Student: The target is a DUF6504 domain-containing protein from Bacillota, possibly just one domain of it: MARLVDRPVERLETGPGGGPRRFRALGRSWTVARVVEVWKDTGCWWAGEGEKVFFRLETACGRLVELYRDQEAGKWFIYRVYD

The starting nanobody, numbered sequentially along its chain, is: QVQLQESGGGLVQAGGSLRLSCAASGGVSSIYGMAWFRQAPGKAREFAAGIRFRDGSTDYEDSVKGRFTISRDNAKNTMYLQMNSLKPEDTAVYYCAASELTSIRGYHLPEAYQYWGKGTQVTVSS

Predicted starting complex, target first:
Amino acid sequence: MARLVDRPVERLETGPGGGPRRFRALGRSWTVARVVEVWKDTGCWWAGEGEKVFFRLETACGRLVELYRDQEAGKWFIYRVYD
Amino acid sequence: QVQLQESGGGLVQAGGSLRLSCAASGGVSSIYGMAWFRQAPGKAREFAAGIRFRDGSTDYEDSVKGRFTISRDNAKNTMYLQMNSLKPEDTAVYYCAASELTSIRGYHLPEAYQYWGKGTQVTVSS
């Protein structure tokens, strides 16, 4: 089961290509075990939504999560958590 | 640990050619695609050309299509970029990158690549 959370990531460490390695979100620390997928999405451009780069991640605890980075502001969000 | 080493950069006159090489070593069996990215001064690192290992398919950024050819020597774990008809706007540091992802979506994004070389300078004079 997946839950849409869409909340800020507070601290995030990146690897050489800019992908996430470790981060703090939802009151806990997460370690990325594997990047499963990366994609870009642009929402409603007429509503001022910028480009977002999404990451589907397998974490060290075994949970799948999705993050995105807002390209314009450089801010990170945890978007979805899977059971 | 996968390591990537670029070579073949240099100074060339407009209209000229260069061939870049990227030698991969270490745990190369986990790599499913490779690409060249380039970064001009003051600009973001941008996709130039990529090759997927599973089917050999290639893709190119529009401004280099028809002038650049990416290829791979499977036996040597080496990727090449033949750059013909070079223009001053091709001046950049060129980076070799390798990806563990098998997905085709997002392969033009630098974040899809886990391993990167140090880069090689290409300078095209007018």

Tutor: Every structure here is predicted, and every binding outcome is computed from those structures rather than measured.

Student: The first trial changes the binder's leucine 109 to lysine and glutamate 111 to leucine. Upgrade or downgrade?

Tutor: A predicted downgrade. Both sit in CDR3, the third binding loop. Neither design docks convincingly, so contacts cannot explain it. The starting design stays as the reference.

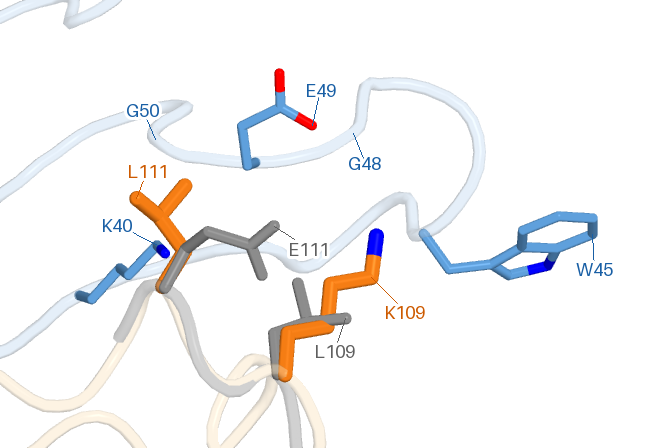
Leucine 109 to lysine and glutamate 111 to leucine near target Lys40 and Trp45, old binder overlaid on the new pose, with old side chains gray, new ones orange and target residues blue. Only one of the repeated predictions is pictured each time, with dashes for its possible hydrogen bonds; the discussion ignores those that don't recur across predictions.

Student: Is glutamate 100 to threonine with leucine 101 to alanine bad news for binding?

Tutor: No, predicted binding rises greatly, and this becomes the reference. CDR3 now settles against a target strand. Thr100 rests on target Arg34, with hydrogen bonds to that residue and to the Val35 backbone. Ala101 pairs backbones with target Val35 and touches Glu37. Smaller side chains may let the backbones approach, though the two changes share the credit.

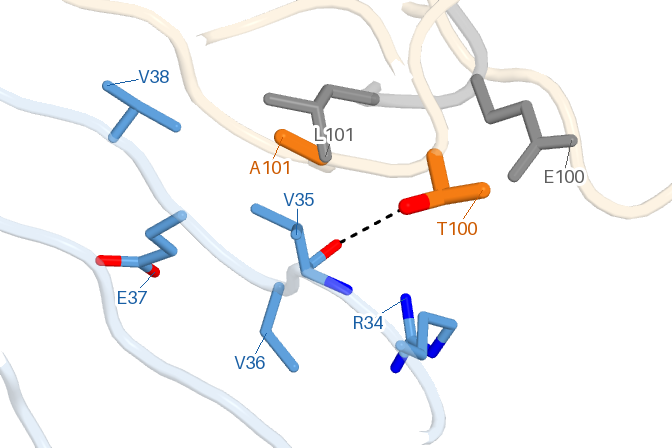
Glutamate 100 to threonine and leucine 101 to alanine beside target Arg34 through Val38.

Student: True or false: tyrosine 32 to glutamate with tyrosine 113 to glutamate makes a weaker binder.

Tutor: True, much weaker in the prediction, with no reliable pose left. Tyr32, in CDR1, only grazes target Arg34, and Tyr113 grazes target Gly17. Such light contacts explain little; perhaps the rings support the binder's own loops.

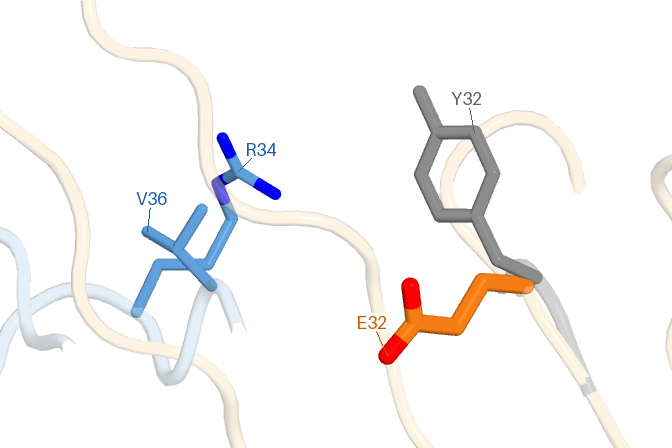
Tyrosine 32 to glutamate near target Arg34 and Val36, overlaid on the earlier pose.

Student: What follows from tyrosine 32 to arginine with alanine 101 to asparagine?

Tutor: Decline, and a large predicted one. Arg32 has no lasting target contact. Asn101 leans on target Val36, giving up alanine's backbone bond to Val35, and Thr100 loses its backbone bond to target Arg34. The binder's Leu109 gains target Trp39, but its Arg105 comes near the like-charged target Arg56. The strand pairing seems disturbed.

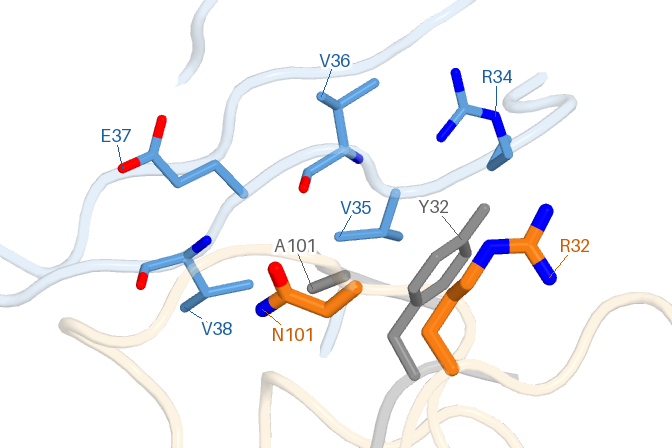
Tyrosine 32 to arginine and alanine 101 to asparagine beside target Arg34 through Val38.

Student: Do glycine 106 to proline, alanine 112 to tyrosine and tyrosine 113 to tryptophan weaken or strengthen the grip?

Tutor: They weaken the predicted grip sharply, and no dependable pose remains. In the reference, Ala112 sits against target Val38, while Gly106 and Tyr113 brush target Lys40 and Gly17. Proline restricts the backbone and the larger rings need room, so any of the three could distort CDR3.

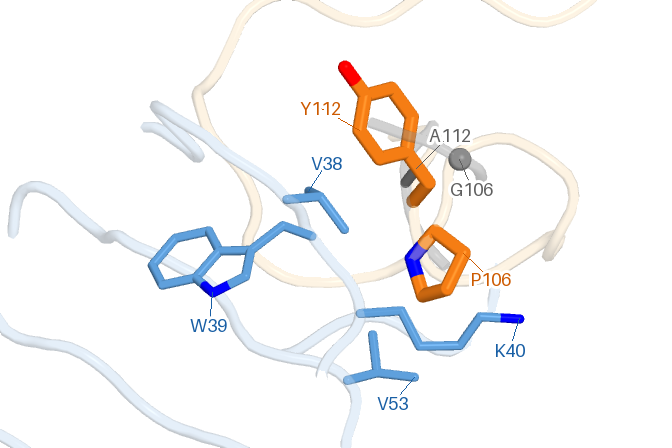
Glycine 106 to proline and alanine 112 to tyrosine near target Val38, Trp39 and Lys40, overlaid on the earlier pose.

Student: Are serine 103 to asparagine, arginine 105 to serine and glycine 106 to alanine an upgrade or a downgrade?

Tutor: A predicted upgrade, and all three enter the reference. Asn103 keeps serine's contacts with target Glu37 and Val38 and adds a hydrogen bond to Glu37. Ser105 gives up arginine's contact with target Trp39 but keeps the backbone bond to Val38. Ala106 packs against both Val38 and Trp39 and bonds to the Val38 backbone, where glycine merely brushed Lys40. The loop appears to fit more closely.

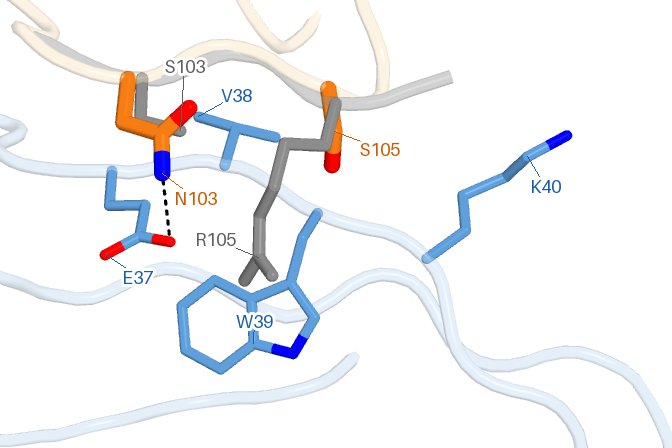
Serine 103 to asparagine and arginine 105 to serine beside target Glu37 through Lys40.

Student: Is it bad news to change asparagine 103 to tyrosine, glutamate 111 to serine and glutamine 114 to isoleucine?

Tutor: Yes, predicted binding suffers badly, and the pose becomes uncertain. In the reference, Asn103 bonds to target Glu37 and Val38, and Gln114 rests on target Val35. Glu111 forms a salt bridge with target Arg69, bonds to the Gly17 backbone, and lies against Gly18, Gly19 and Phe55. Serine is too short and uncharged to replace that bridge, a plausible cause, though not an isolated one.

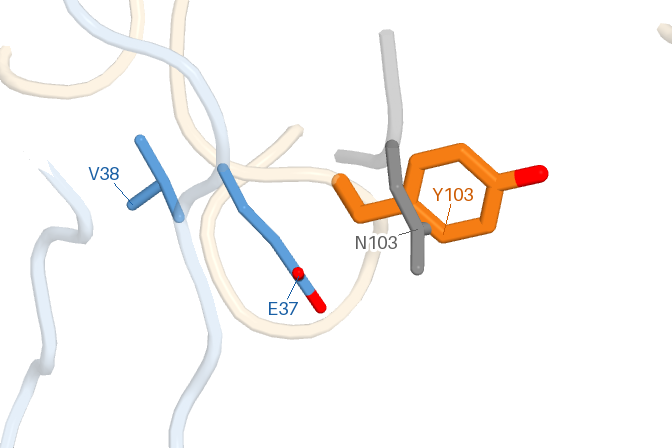
Asparagine 103 to tyrosine near target Glu37 and Val38, overlaid on the earlier pose.

Student: True or false: tyrosine 32 to arginine with threonine 102 to lysine weakens binding.

Tutor: True, the predicted loss is large, with no convincing docking. Thr102 pairs backbones with target Val36 in the reference. Two new positive charges near target Arg34 might be repelled, but both trials containing Arg32 include another change, so the blame is unresolved.

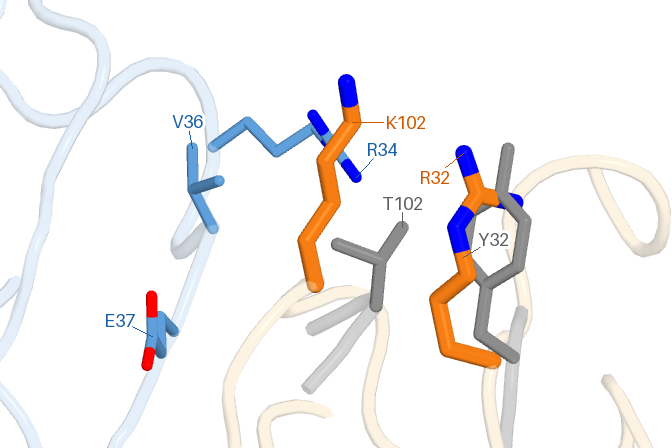
Tyrosine 32 to arginine and threonine 102 to lysine near target Arg34, Val36 and Glu37, overlaid on the earlier pose.

Student: What verdict describes tyrosine 32 to proline with isoleucine 104 to valine?

Tutor: Decline, predicted to be steep. Pro32 loses the light touch on target Arg34, while Val104 grazes target Val38 just as isoleucine does. The binder's Asn103 also loses its hydrogen bond to target Glu37. These small differences hardly account for the drop; proline may reshape CDR1.

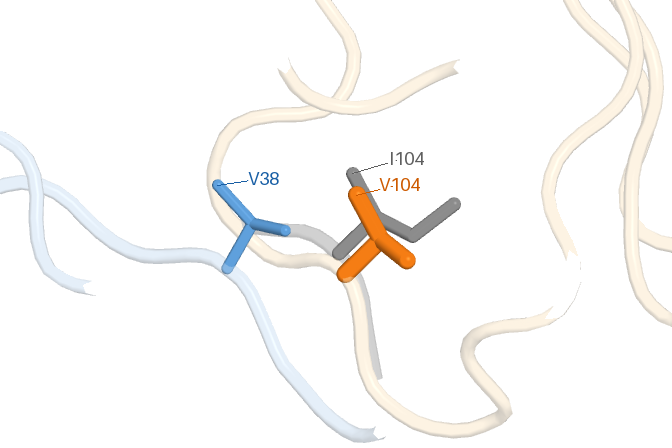
Isoleucine 104 to valine beside target Val38.

Student: Does isoleucine 104 to serine with tyrosine 107 to tryptophan weaken or strengthen the grip?

Tutor: It strengthens the predicted grip, and both changes join the reference. Ser104 hydrogen-bonds to the backbone of target Val38, which isoleucine only brushed, although the binder's Ala106 loses its own bond there. Neither ring at 107 makes lasting target contact. The new hydroxyl is the visible explanation, but tryptophan could contribute indirectly.

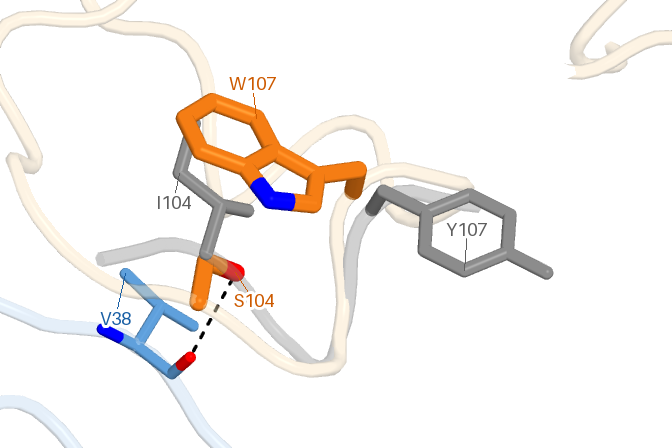
Isoleucine 104 to serine and tyrosine 107 to tryptophan, with target Val38.

Student: Is serine 105 to threonine with alanine 106 to glycine an upgrade or a downgrade?

Tutor: A large predicted downgrade. Thr105 loses serine's backbone bond to target Val38 and only skims Val38 and Trp39. Gly106 picks up a backbone bond to Val38 but lacks alanine's packing against those two residues. The binder's Asn103 also slips off target Glu37. Adding a methyl at one position and removing one next door seems to spoil a close fit.

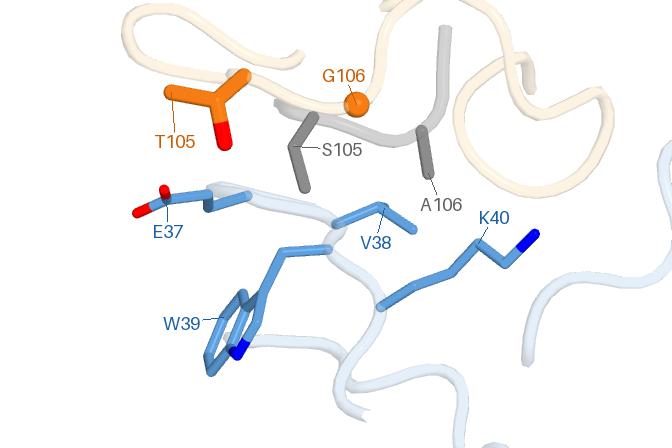
Serine 105 to threonine and alanine 106 to glycine beside target Glu37 through Lys40.

Student: Is tyrosine 32 to lysine with threonine 102 to isoleucine bad news?

Tutor: No, the prediction is about neutral, and the reference stays. Lys32 leaves target Arg34, while Ile102 keeps the backbone bond to target Val36 and adds one to Val38. The binder's Thr100 and Ala101 lose their backbone bonds to target Arg34 and Val35, though Ala101 now packs against Val35, and Asn103 loses contact with target Glu37. Gains and losses may offset.

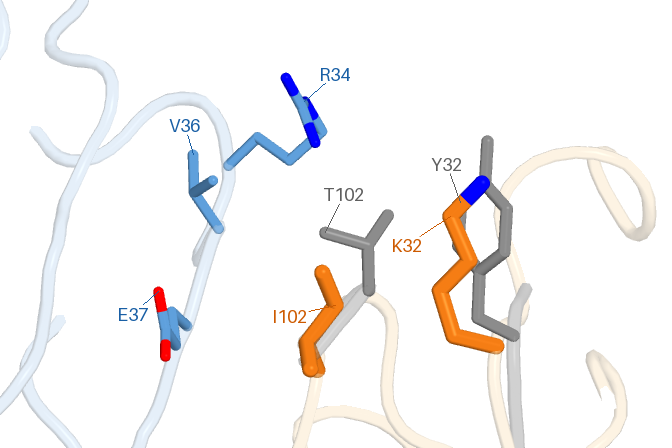
Tyrosine 32 to lysine and threonine 102 to isoleucine near target Arg34, Val36 and Glu37.

Student: True or false: valine 28 to threonine, tyrosine 32 to lysine and threonine 102 to isoleucine weaken binding.

Tutor: False, predicted binding barely shifts. Position 28, in CDR1, has no steady target contact with either side chain. Ile102 again bonds to target Val36 and Val38, with the same losses at binder positions 100, 101 and 103. Adding Thr28 makes little apparent difference.

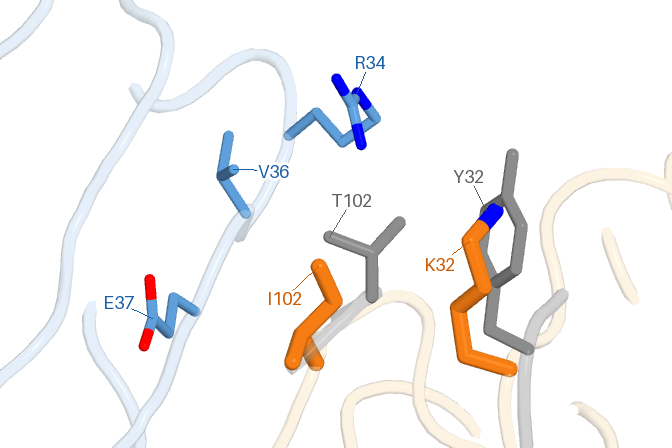
Tyrosine 32 to lysine and threonine 102 to isoleucine, with target Arg34, Val36 and Glu37.

Student: What comes of asparagine 103 to phenylalanine, alanine 106 to asparagine and histidine 108 to glutamine?

Tutor: Decline, a large one by prediction. Phe103 still touches target Glu37 and gains a backbone bond to Val38. But Asn106 trades alanine's packing on target Val38 and Trp39 for a graze of Lys40, and Gln108 loses histidine's hydrogen bond to Lys40. The binder's Leu109 leaves target Val53, while Ser105 gains Trp39. This stretch of the loop seems displaced.

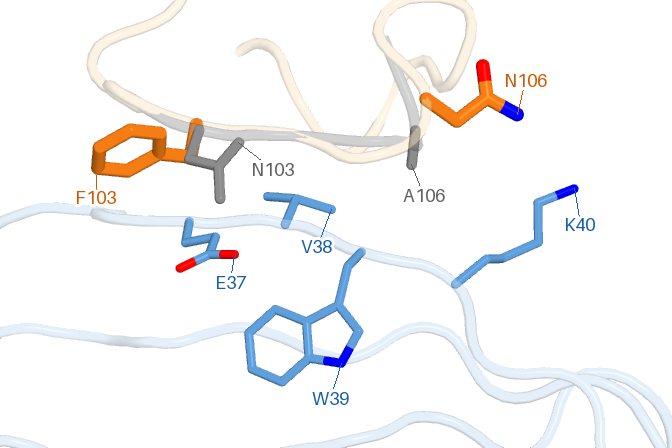
Asparagine 103 to phenylalanine and alanine 106 to asparagine beside target Glu37 through Lys40.

Student: Do arginine 54 to lysine, threonine 102 to isoleucine and histidine 108 to serine weaken or strengthen the grip?

Tutor: Neither, the predicted grip is essentially unchanged. Position 54, in CDR2, stays clear of the target. Ile102 keeps the bond to target Val36 and adds contact with Arg34, while Ser108 loses the bond to target Lys40. That bond therefore looks dispensable here, which points toward the other changes in the previous trial.

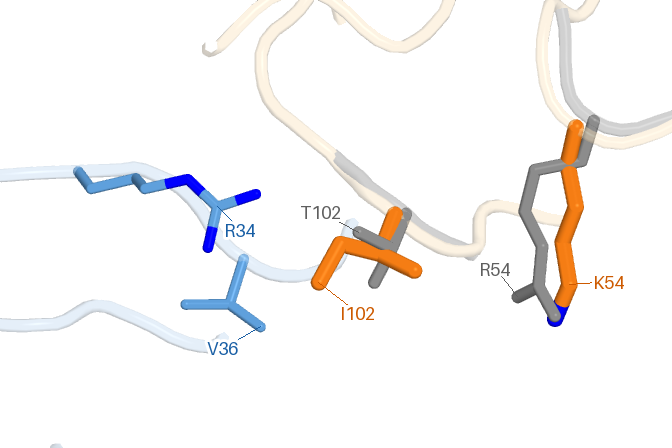
Arginine 54 to lysine and threonine 102 to isoleucine, with target Arg34 and Val36.

Student: Is valine 28 to threonine with tyrosine 32 to lysine an upgrade or a downgrade?

Tutor: Neither, a sideways move in the prediction. Neither new residue holds the target, and the binder's Thr100 and Ala101 again lose their backbone bonds to target Arg34 and Val35. This happens in every Lys32 variant, even without Ile102, suggesting that Tyr32 helps position the start of CDR3.

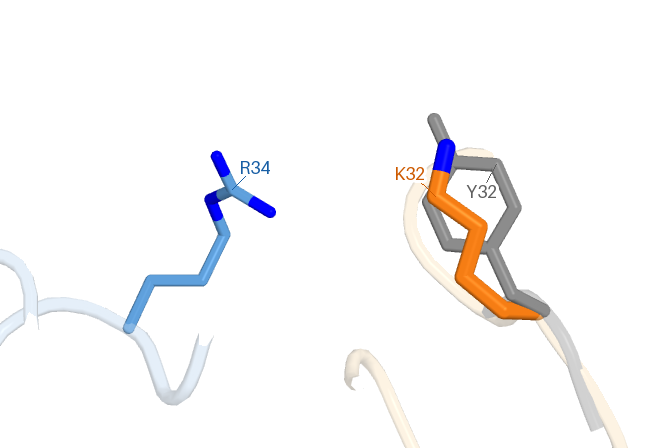
Tyrosine 32 to lysine near target Arg34.

Student: Which design is best overall?

Tutor: The one from the tenth trial, carrying Thr100, Ala101, Asn103, Ser104, Ser105, Ala106 and Trp107. It is predicted to bind far better than the start, with moderate confidence in its interface: QVQLQESGGGLVQAGGSLRLSCAASGGVSSIYGMAWFRQAPGKAREFAAGIRFRDGSTDYEDSVKGRFTISRDNAKNTMYLQMNSLKPEDTAVYYCAASTATNSSAWHLPEAYQYWGKGTQVTVSS

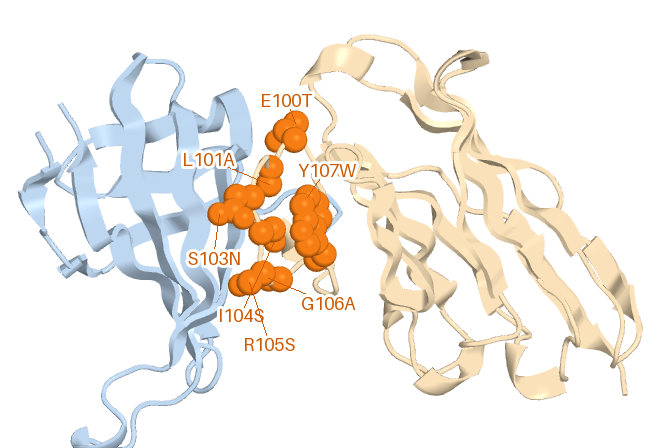
The whole final complex, with the target pale blue, the binder pale orange and side chains that differ from the start as orange spheres.

Student: What does this target want from a binder?

Tutor: The predictions favor a CDR3 running along the target strand from Arg34 to Lys40, held largely by backbone hydrogen bonds. They favor compact binder residues there: threonine at 100, alanine at 101, asparagine at 103 against target Glu37, serines at 104 and 105 bonding to Val38, and alanine at 106 against Val38 and Trp39. Position 102 accepts threonine or isoleucine, both suited to strands.

Further along, they favor keeping the binder's acidic Glu111 opposite target Arg69, hydrophobic Leu109 against Lys40 and Val53, small Ala112 against Val38, and Gln114 against Val35. The binder's Pro110 and framework Trp116 cover the target loop around Gly17.

Changes to avoid include aromatic rings at 103 or 112, lysine at 102, replacing Ala106 or Glu111, and glutamate, arginine or proline at 32. Each comes with other changes, so these warnings remain inferences.